# Designing a nanobody against a sensor histidine kinase

A tyrosine on a beta strand sits amid the site we are exploring, with a leucine beside it and charged residues scattered around. The target is a sensor histidine kinase from Selenomonadaceae, possibly just one domain of it, and the binder is a nanobody. Every structure and binding outcome here is computed, and none is measured.

The target sequence: DEEEVVYRVVQEGITNANRHGHAERQTITITVEQGKIYLLLYDDGEGAPVDAHGRVKEGFGLKHMKVRVGLLHGSVDYESGQAIGTRGFSLNVIIPERKDAEDFERKDR

The starting nanobody: DVQLVESGGGLVQPGGSLRLSCAASESPLGFYIIAWYRQGPGEQRELVAVIPPDDTIEYADSVKGRFTISRDNAKNMVYLLMSNLRPEDTAVYYCNRSRNGPWGQGTQVTVSS

Predicted structure:
């Protein structure tokens, strides 16, 4: 459910900040508006490694997060500071609340 | 919307000031690492200033003390205030979440003596 996915997203963000980023600070913001849950996790660590195109090489955690969030019809957006030539990592997750909104993202019924 | 729209460029004398603006239609800019870049004639695009969600701002050494990046969350805008401009600051300026694009058209800053 939504609560479990939110918990796992936060947990993965903390793990990334500690294990790969050596972050000194992490910002976690959770906002619920208009039937959606918005999560921001930002850390001031080194950021995730990127390929020649500036894209993050997804580890198991990010891949699993995308699957879990996708099952709830949500979205995952992230950016490594390394793609910008700086430090840090931002993870933005949007999850529709199940109550009245689970099918609004589909084209039709 | 991943593409950001730059504005505020122009022609200015050395020592002058300009404020550039970076706008997005949908994405809350305060949730992302936003950066200003510039590209001079025949040069590669270079990072100028960075404002992450926690406001721990960084500047390229070449602009420290002269440029100020800031954010207005109510207007969903990021700004670059450029002061004490020099001819070498002449460039097209871009704001973006990613160095690999998509890039906007940018805004031209020309510092001419």
């Amino acid at each position: 459910d939504e609560e479990e996915v939110v918990y796992r997203v936060v947990q993965e963000g903390i793990t990334n900040a500690n294990r790969h980023g050596h972050a000194e600070r992490q910002t976690i913001t959770i906002t619920v508006e208009q039937g959606k849950i918005y999560l921001l996790l930002y850390d001031d660590g080194e950021g995730a490694p990127v390929d020649a195109h500036g894209r993050v090489k997804e580890g198991f955690g990010l891949k699993h997060m995308k699957v879990r969030v996708g099952l709830l019809h949500g979205s995952v957006d992230y950016e490594s500071g390394q793609a910008i030539g700086t430090r840090g990592f931002s993870l933005n997750v949007i999850i529709p609340e199940r109550k009245d909104a689970e099918d609004f993202e589909r084209k039709d019924r | 919307d991943v593409q950001l729209v730059e504005s505020g460029g122009g022609l200015v004398q050395p020592g002058g000031s300009l404020r550039l603006s970076c706008a997005a239609s949908e994405s809350p800019l305060g949730f992302y690492i936003i950066a200003w870049y510039r590209q001079g004639p025949g040069e590669q695009r270079e990072l100028v200033a960075v404002i992450p969600p926690d406001d721990t701002i960084e500047y390229a050494d070449s602009v420290k003390g002269r440029f100020t990046i800031s954010r207005d969350n109510a207007k969903n805008m990021v700004y670059l205030l450029m002061s004490n401009l020099r001819p070498e600051d002449t460039a097209v300026y871009y704001c973006n979440r990613s160095r690999n694009g998509p890039w906007g058209q940018g805004t031209q800053v020309t510092v001419s003596s």

Numbering runs straight along each chain, with no antibody scheme. That tyrosine is the target's Tyr42, and the nanobody's CDR1 and CDR2 loops both rest on it. Each candidate carries one or two swaps and is compared with the parent sequence, the best design so far.

1. Would I regret ordering aspartate 54 to phenylalanine? Probably, as predicted binding gets worse. In CDR2, Asp54 lies against the target's Tyr42, close to the like-charged Asp44. Removing that repulsion sounds helpful, but the candidate has no reliable docking position. The ring may be a poor substitute for a short, polar side chain.

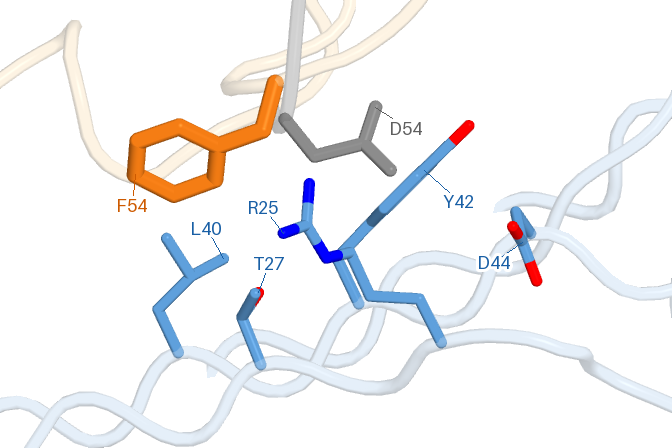
Aspartate 54 to phenylalanine near the target's Arg25, Tyr42 and Asp44, with the old side chain gray, the new one orange and target residues blue. Throughout, dashed lines are the polar contacts of just the one model drawn; the text follows the consensus of the predictions, so the two can differ.

2. Does aspartate 54 to glutamate, with asparagine 100 to aspartate, improve on the parent sequence? No, it is a predicted step backward. Glu54 keeps the charge but lengthens the side chain, while Asp100 in CDR3 lacks the amide that hydrogen bonds to the backbone of the target's His53. No convincing complex emerges, and either swap could be responsible.

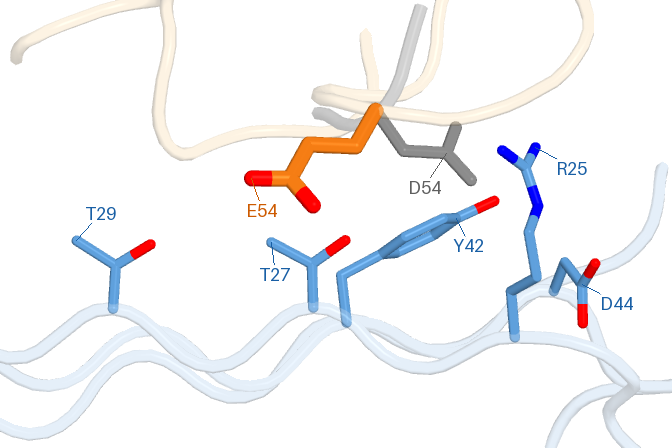
Aspartate 54 to glutamate, overlaid on the parent's pose near the target's Arg25, Tyr42 and Asp44.

3. Is proline 28 to lysine, with arginine 99 to tyrosine, a gain, a loss or neutral? A large predicted gain. Pro28 in CDR1 has no consistent partner, whereas Lys28 forms a salt bridge with the target's Glu33 and leans on Tyr38. In CDR3, Arg99 only grazes the target's Ala83 and Ile84, while Tyr99 settles against Ile84, a natural partner for a ring. The binder's Ile33 also picks up the target's Ser90. Both swaps enter the parent sequence.

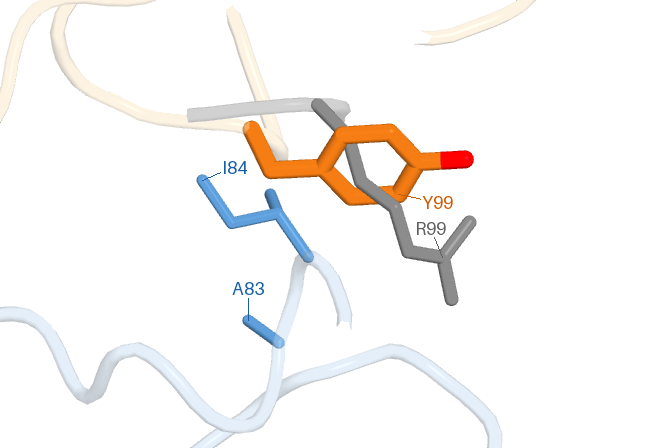
Arginine 99 to tyrosine beside the target's Ala83 and Ile84, with the two binders superimposed.

4. If threonine 56 to valine and tyrosine 99 to arginine were the only differences, would binding stay the same? Yes, about the same in the prediction, so the parent stays. Val56 in CDR2 gives up a glancing touch on the target's Arg25, and both position 99 and the binder's Val50 lose their hold on the target's Ile84. Tolerating arginine's return suggests that Lys28 supplies much of the previous gain, unless Val56 masks a loss.

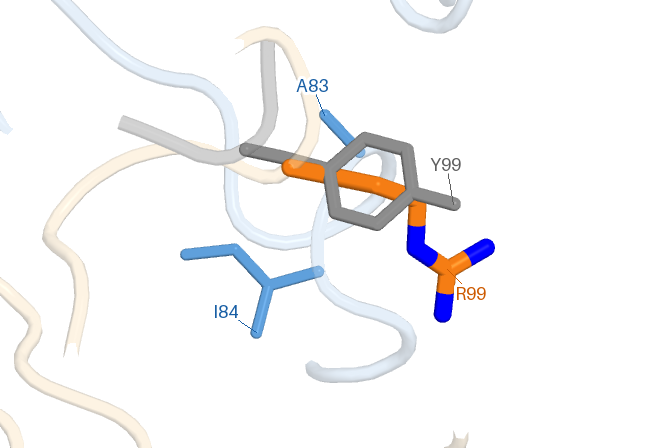
Tyrosine 99 to arginine beside the target's Ala83 and Ile84.

5. Is isoleucine 33 to asparagine, with proline 52 to phenylalanine, beneficial, detrimental or neutral? Strongly detrimental to predicted binding. Ile33 in CDR1 fits against the target's Tyr42 and Ser90, which polar Asn33 merely brushes. Phe52 in CDR2 keeps proline's contact with Tyr42 and adds the target's Thr86 and Arg87, and the binder's Thr56 and Glu58 engage Arg87 too. Lost hydrophobic packing, including the binder's Val50 on the target's Ile84, may outweigh those additions.

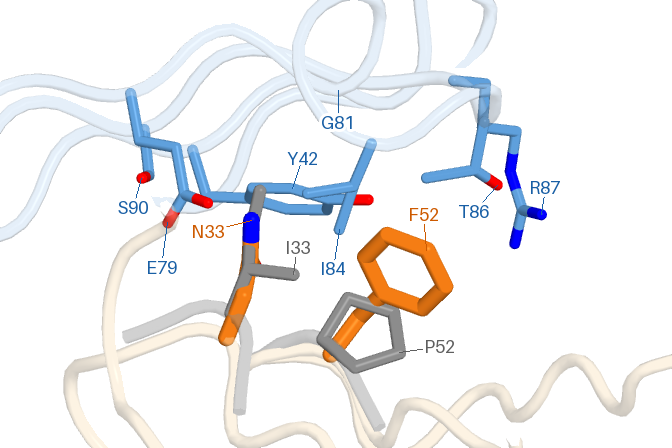
Isoleucine 33 to asparagine and proline 52 to phenylalanine near the target's Tyr42, Thr86, Arg87 and Ser90.

6. Does alanine 35 to lysine, with proline 52 to alanine, favor or disfavor binding? The prediction disfavors it heavily. Ala35 in CDR1 hardly reaches the target's Ile84, while Lys35 rests on it and forms a salt bridge with Glu79. Ala52 still meets the target's Tyr42, though the binder's Tyr99 comes off Ile84. These contacts do not explain so large a drop.

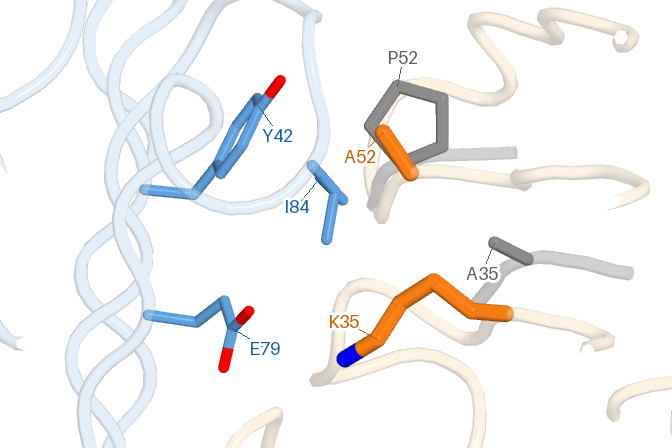
Alanine 35 to lysine and proline 52 to alanine near the target's Tyr42, Glu79 and Ile84.

7. Would ordering aspartate 54 to isoleucine be a cause for regret? Very likely, since predicted binding is far worse. In the current parent, Asp54 forms a salt bridge with the target's Arg25 as well as touching Tyr42. Isoleucine cannot pair with that charge, which may be one reason the candidate finds no dependable pose.

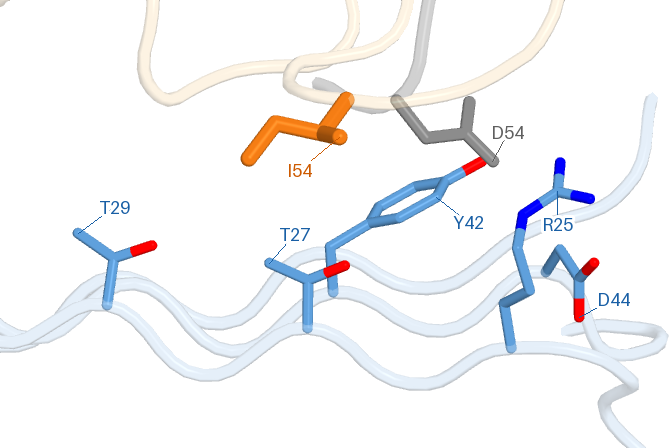
Aspartate 54 to isoleucine near the target's Arg25, Tyr42 and Asp44.

8. Is phenylalanine 31 to isoleucine, with threonine 56 to leucine, an improvement? No, it is a long step backward in the prediction. Phe31 in CDR1 covers the target's Thr29, Tyr38, Leu39 and Leu40, and its backbone hydrogen bonds to Asn92, while Thr56 is peripheral. The candidate cannot be placed with confidence. Isoleucine's branch next to the backbone may fit poorly, but Leu56 could also contribute.

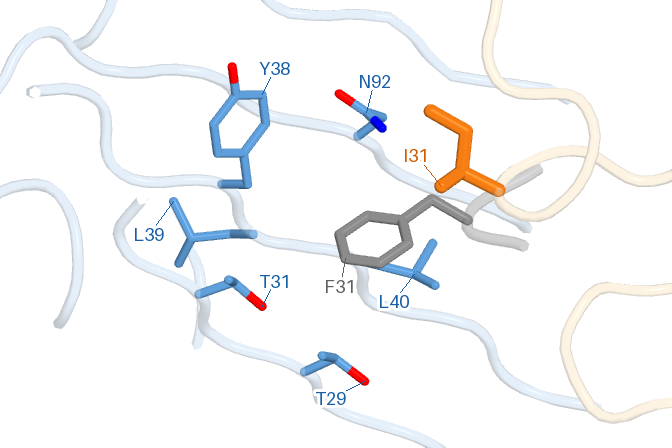
Phenylalanine 31 to isoleucine near the target's Thr29, Tyr38, Leu40 and Asn92.

9. Does aspartate 54 to histidine, with serine 98 to glycine, count as gain, loss or neutral? A large predicted loss. His54 removes the acid facing the target's Arg25, and Gly98 in CDR3 removes a serine that hydrogen bonds to the target's Glu79. Glycine may also loosen the loop. With no trustworthy pose, the two effects cannot be separated.

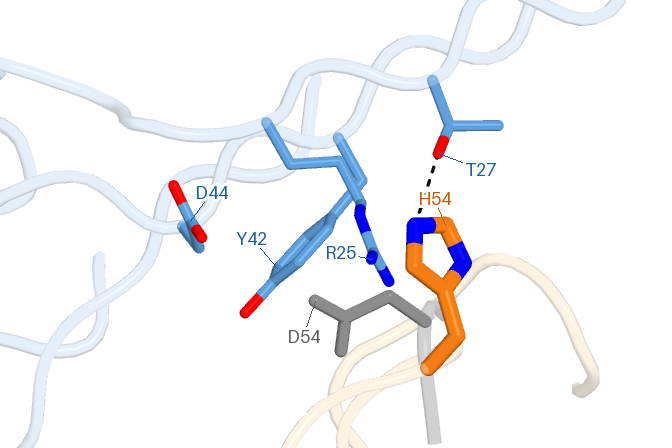
Aspartate 54 to histidine near the target's Arg25, Tyr42 and Asp44.

10. With only glutamate 58 to histidine and arginine 97 to serine changed, would binding hold steady? No, it is predicted to fall sharply. Glu58 in CDR2 hydrogen bonds to the target's Thr86, and Arg97 in CDR3 forms a salt bridge with the target's Asp77. Serine has neither the reach nor the charge for that job. The docking becomes uncertain, and either swap might account for it.

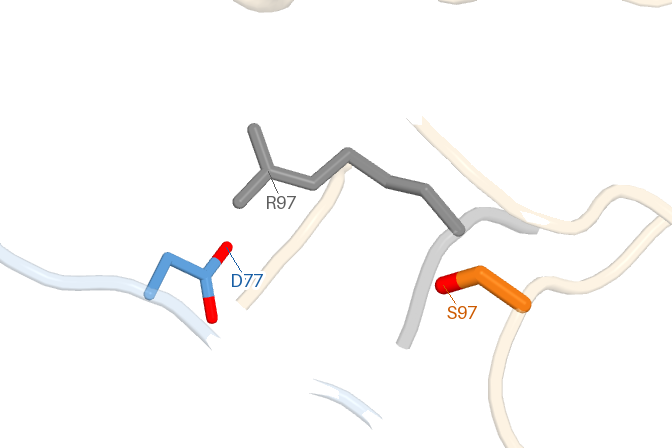
Arginine 97 to serine beside the target's Asp77.

11. Which word suits lysine 28 to valine with phenylalanine 31 to tyrosine: beneficial, detrimental or neutral? Detrimental, by a wide predicted margin. Val28 touches the target's Tyr38 and Leu40 but forfeits the Glu33 salt bridge. Tyr31 keeps the target's Thr29 and Leu40 while losing Tyr38, Leu39 and the backbone bond to Asn92. The binder's Glu26 and Ser27 find new polar partners, but its Pro53 and Glu58 lose contacts, suggesting that the loops shift to a poorer fit.

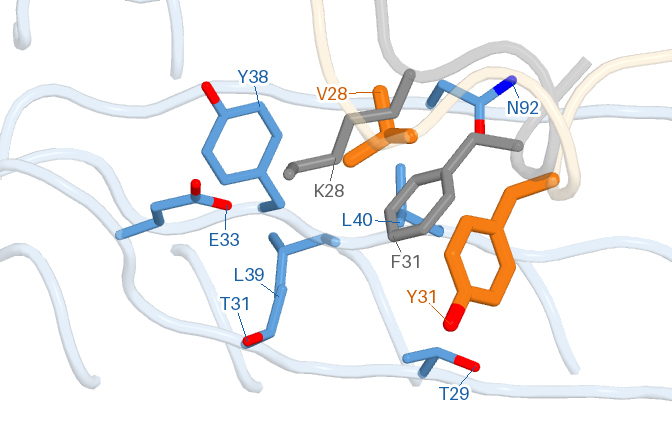
Lysine 28 to valine and phenylalanine 31 to tyrosine near the target's Glu33, Tyr38, Leu40 and Asn92.

12. Does asparagine 100 to threonine work for or against binding? Against it, the prediction says. Asn100 hydrogen bonds to the backbone of the target's His53, whereas Thr100 only skims His53 and Gly54, perhaps because its hydroxyl falls short. CDR1 gains contacts with the target's Glu79 and Ser90, but the binder's Phe31 slips off the target's Tyr38.

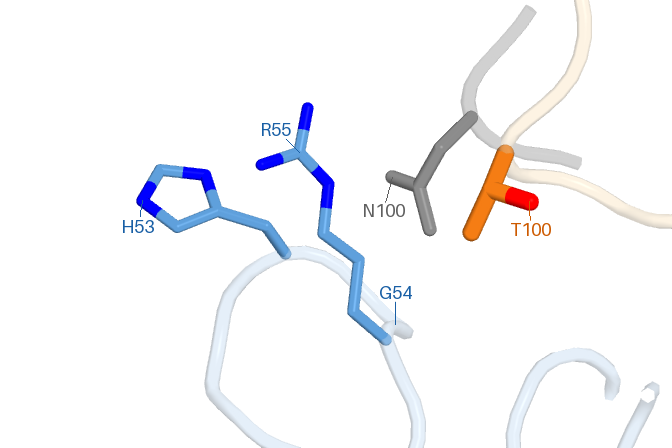
Asparagine 100 to threonine beside the target's His53, Gly54 and Arg55.

13. Is asparagine 100 to aspartate, alone, an order I would regret? Probably, because modelled binding weakens. Aspartate has nearly the same shape, yet the hydrogen bond to the target's His53 disappears, which points to a need for asparagine's amide as a donor. CDR1 picks up other contacts, while the binder's Ile33 and Tyr99 lose the target's Ser90 and Ile84, respectively.

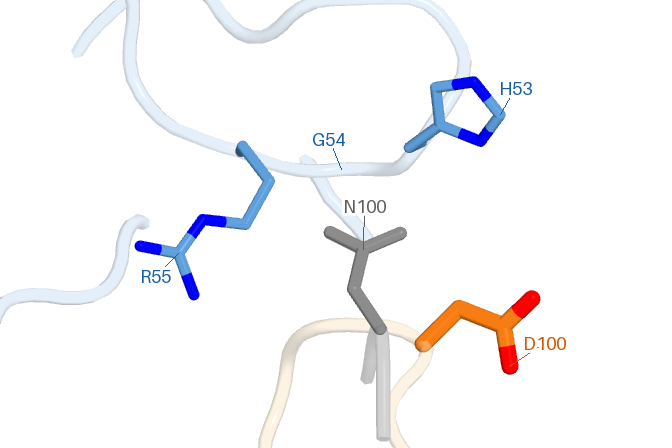
Asparagine 100 to aspartate beside the target's His53, Gly54 and Arg55.

14. Does glycine 30 to arginine, with proline 52 to arginine, beat the parent sequence? No, predicted binding steps backward. Gly30 in CDR1 just grazes the target's Leu40, and Arg30 finds no lasting partner. Arg52 keeps the target's Tyr42 and hydrogen bonds to Thr86 and the Arg87 backbone. However, the binder's Lys28 and Phe31 both leave the target's Tyr38, and its Val50 leaves Ile84, so the new bonds may not repay the lost packing.

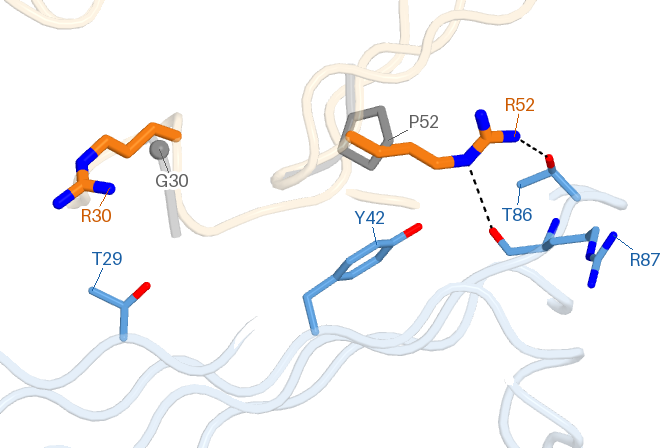
Glycine 30 to arginine and proline 52 to arginine near the target's Thr29, Tyr42, Thr86 and Arg87.

15. Gain, loss or neutral for phenylalanine 31 to leucine with isoleucine 34 to valine? A predicted gain, and both swaps are kept. Leu31 covers less than the ring but retains the target's Tyr38, Leu40 and the backbone bond to Asn92. Position 34 in CDR1 has no regular target contact either way. The binder's Tyr99 gains the target's Ala83 and a backbone hydrogen bond to Glu79, although its Val50 loses Ile84. The smaller side chains may let the loops seat better, but neither earns the credit alone.

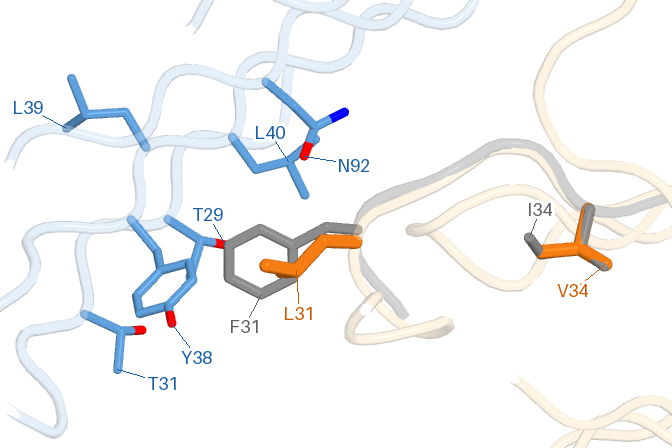
Phenylalanine 31 to leucine and isoleucine 34 to valine, with the target's Tyr38, Leu40 and Asn92.

16. If proline 52 to phenylalanine were the sole difference, would binding be unchanged? No, it is predicted to increase, and Phe52 joins the parent sequence. Proline meets only the target's Tyr42, while the broader ring also spans Thr86 and Arg87, and the binder's Thr56 gains a hydrogen bond to Arg87. This makes Asn33 the likelier culprit in candidate 5, though the parent has changed since then.

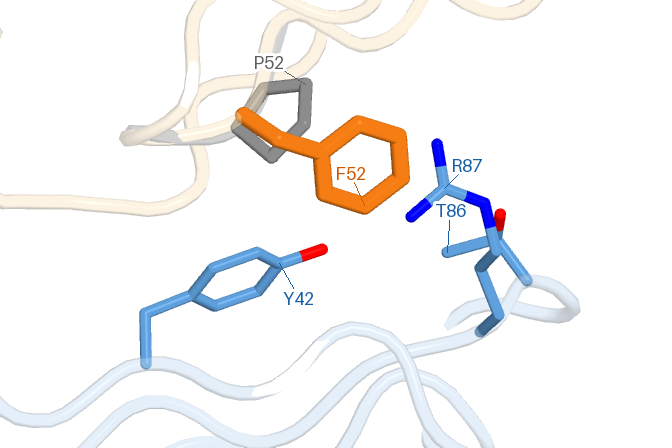
Proline 52 to phenylalanine beside the target's Tyr42, Thr86 and Arg87.

17. In this parent, is asparagine 100 to threonine beneficial, detrimental or neutral? Severely detrimental, by prediction. Asn100 now hydrogen bonds to the backbone of the target's Gly54, and Thr100 manages only a faint touch on His53. The binder's Tyr99 loses its bond to the target's Glu79, and its Glu58 and framework Tyr37 lose packing on Arg87 and Ile84, respectively. The amide seems to steady more than its own corner.

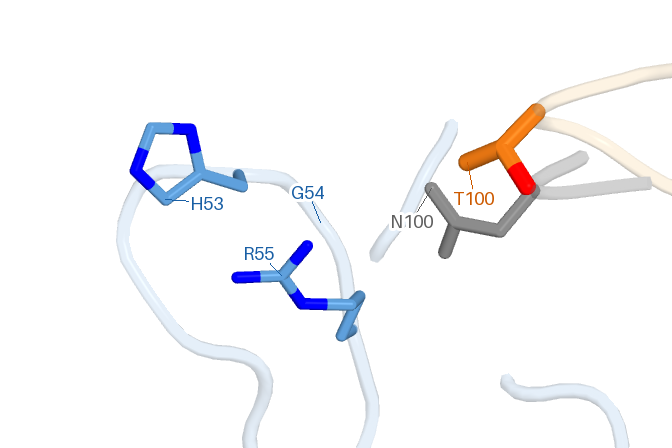
Asparagine 100 to threonine near the target's His53, Gly54 and Arg55.

18. Does asparagine 100 to serine favor or disfavor binding? It disfavors predicted binding. Ser100 gives up the bond to the target's Gly54 and holds no consistent contact, probably because it is too short. Again the binder's Tyr99 loses its bond to the target's Glu79, and its Glu58 stops packing against Arg87.

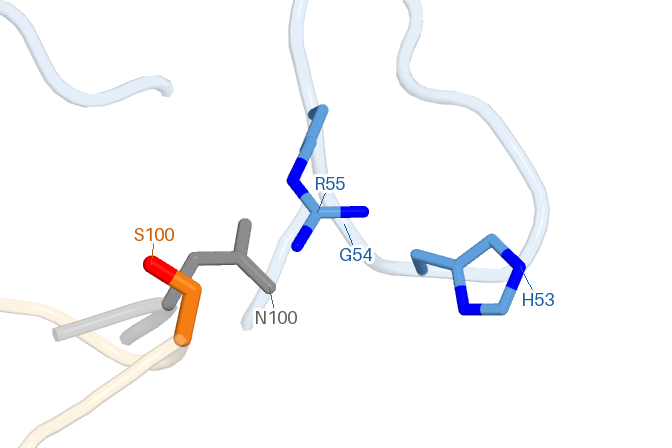
Asparagine 100 to serine beside the target's His53, Gly54 and Arg55.

The best design overall is candidate 16, which carries Lys28, Leu31, Val34, Phe52 and Tyr99. It has a confidently modelled interface and is predicted to bind far better than the starting nanobody.

Its sequence: DVQLVESGGGLVQPGGSLRLSCAASESKLGLYIVAWYRQGPGEQRELVAVIFPDDTIEYADSVKGRFTISRDNAKNMVYLLMSNLRPEDTAVYYCNRSYNGPWGQGTQVTVSS

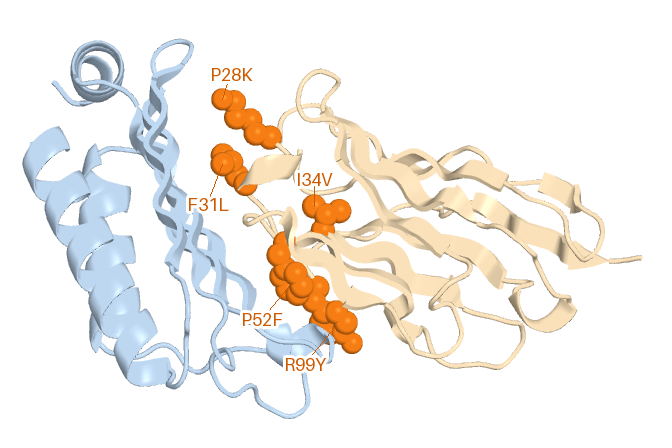
The final complex, with the target pale blue, the binder pale orange and side chains that differ from the start as orange spheres.

The predictions favor a hydrophobic center laid across the target's strands. Binder Leu31 rests on the target's Leu40 and bonds through its backbone to Asn92, which the binder's Tyr32 also touches. Binder Ile33, Phe52 and Pro53 gather around the target's Tyr42, with Phe52 extending to Thr86 and Arg87. Binder Tyr37 and Tyr99 cover the target's Ile84, though the ring at 99 appears less essential.

Around that center, they favor matched polar partners: binder Lys28 for the target's Glu33, Arg97 for Asp77, and Thr56 and Glu58 for Arg87, with the support coming from paired swaps and modelled contacts. The clearest preferences are aspartate at binder position 54, despite the target's nearby Asp44, and asparagine at 100, whose amide reaches the target's loop backbone. Every candidate replacing either fares worse.

The predictions discourage changing those two residues and, more tentatively, putting asparagine at binder position 33 or isoleucine or tyrosine at 31. They also warn against chasing a new salt bridge or hydrogen bond when existing packing is lost along the way.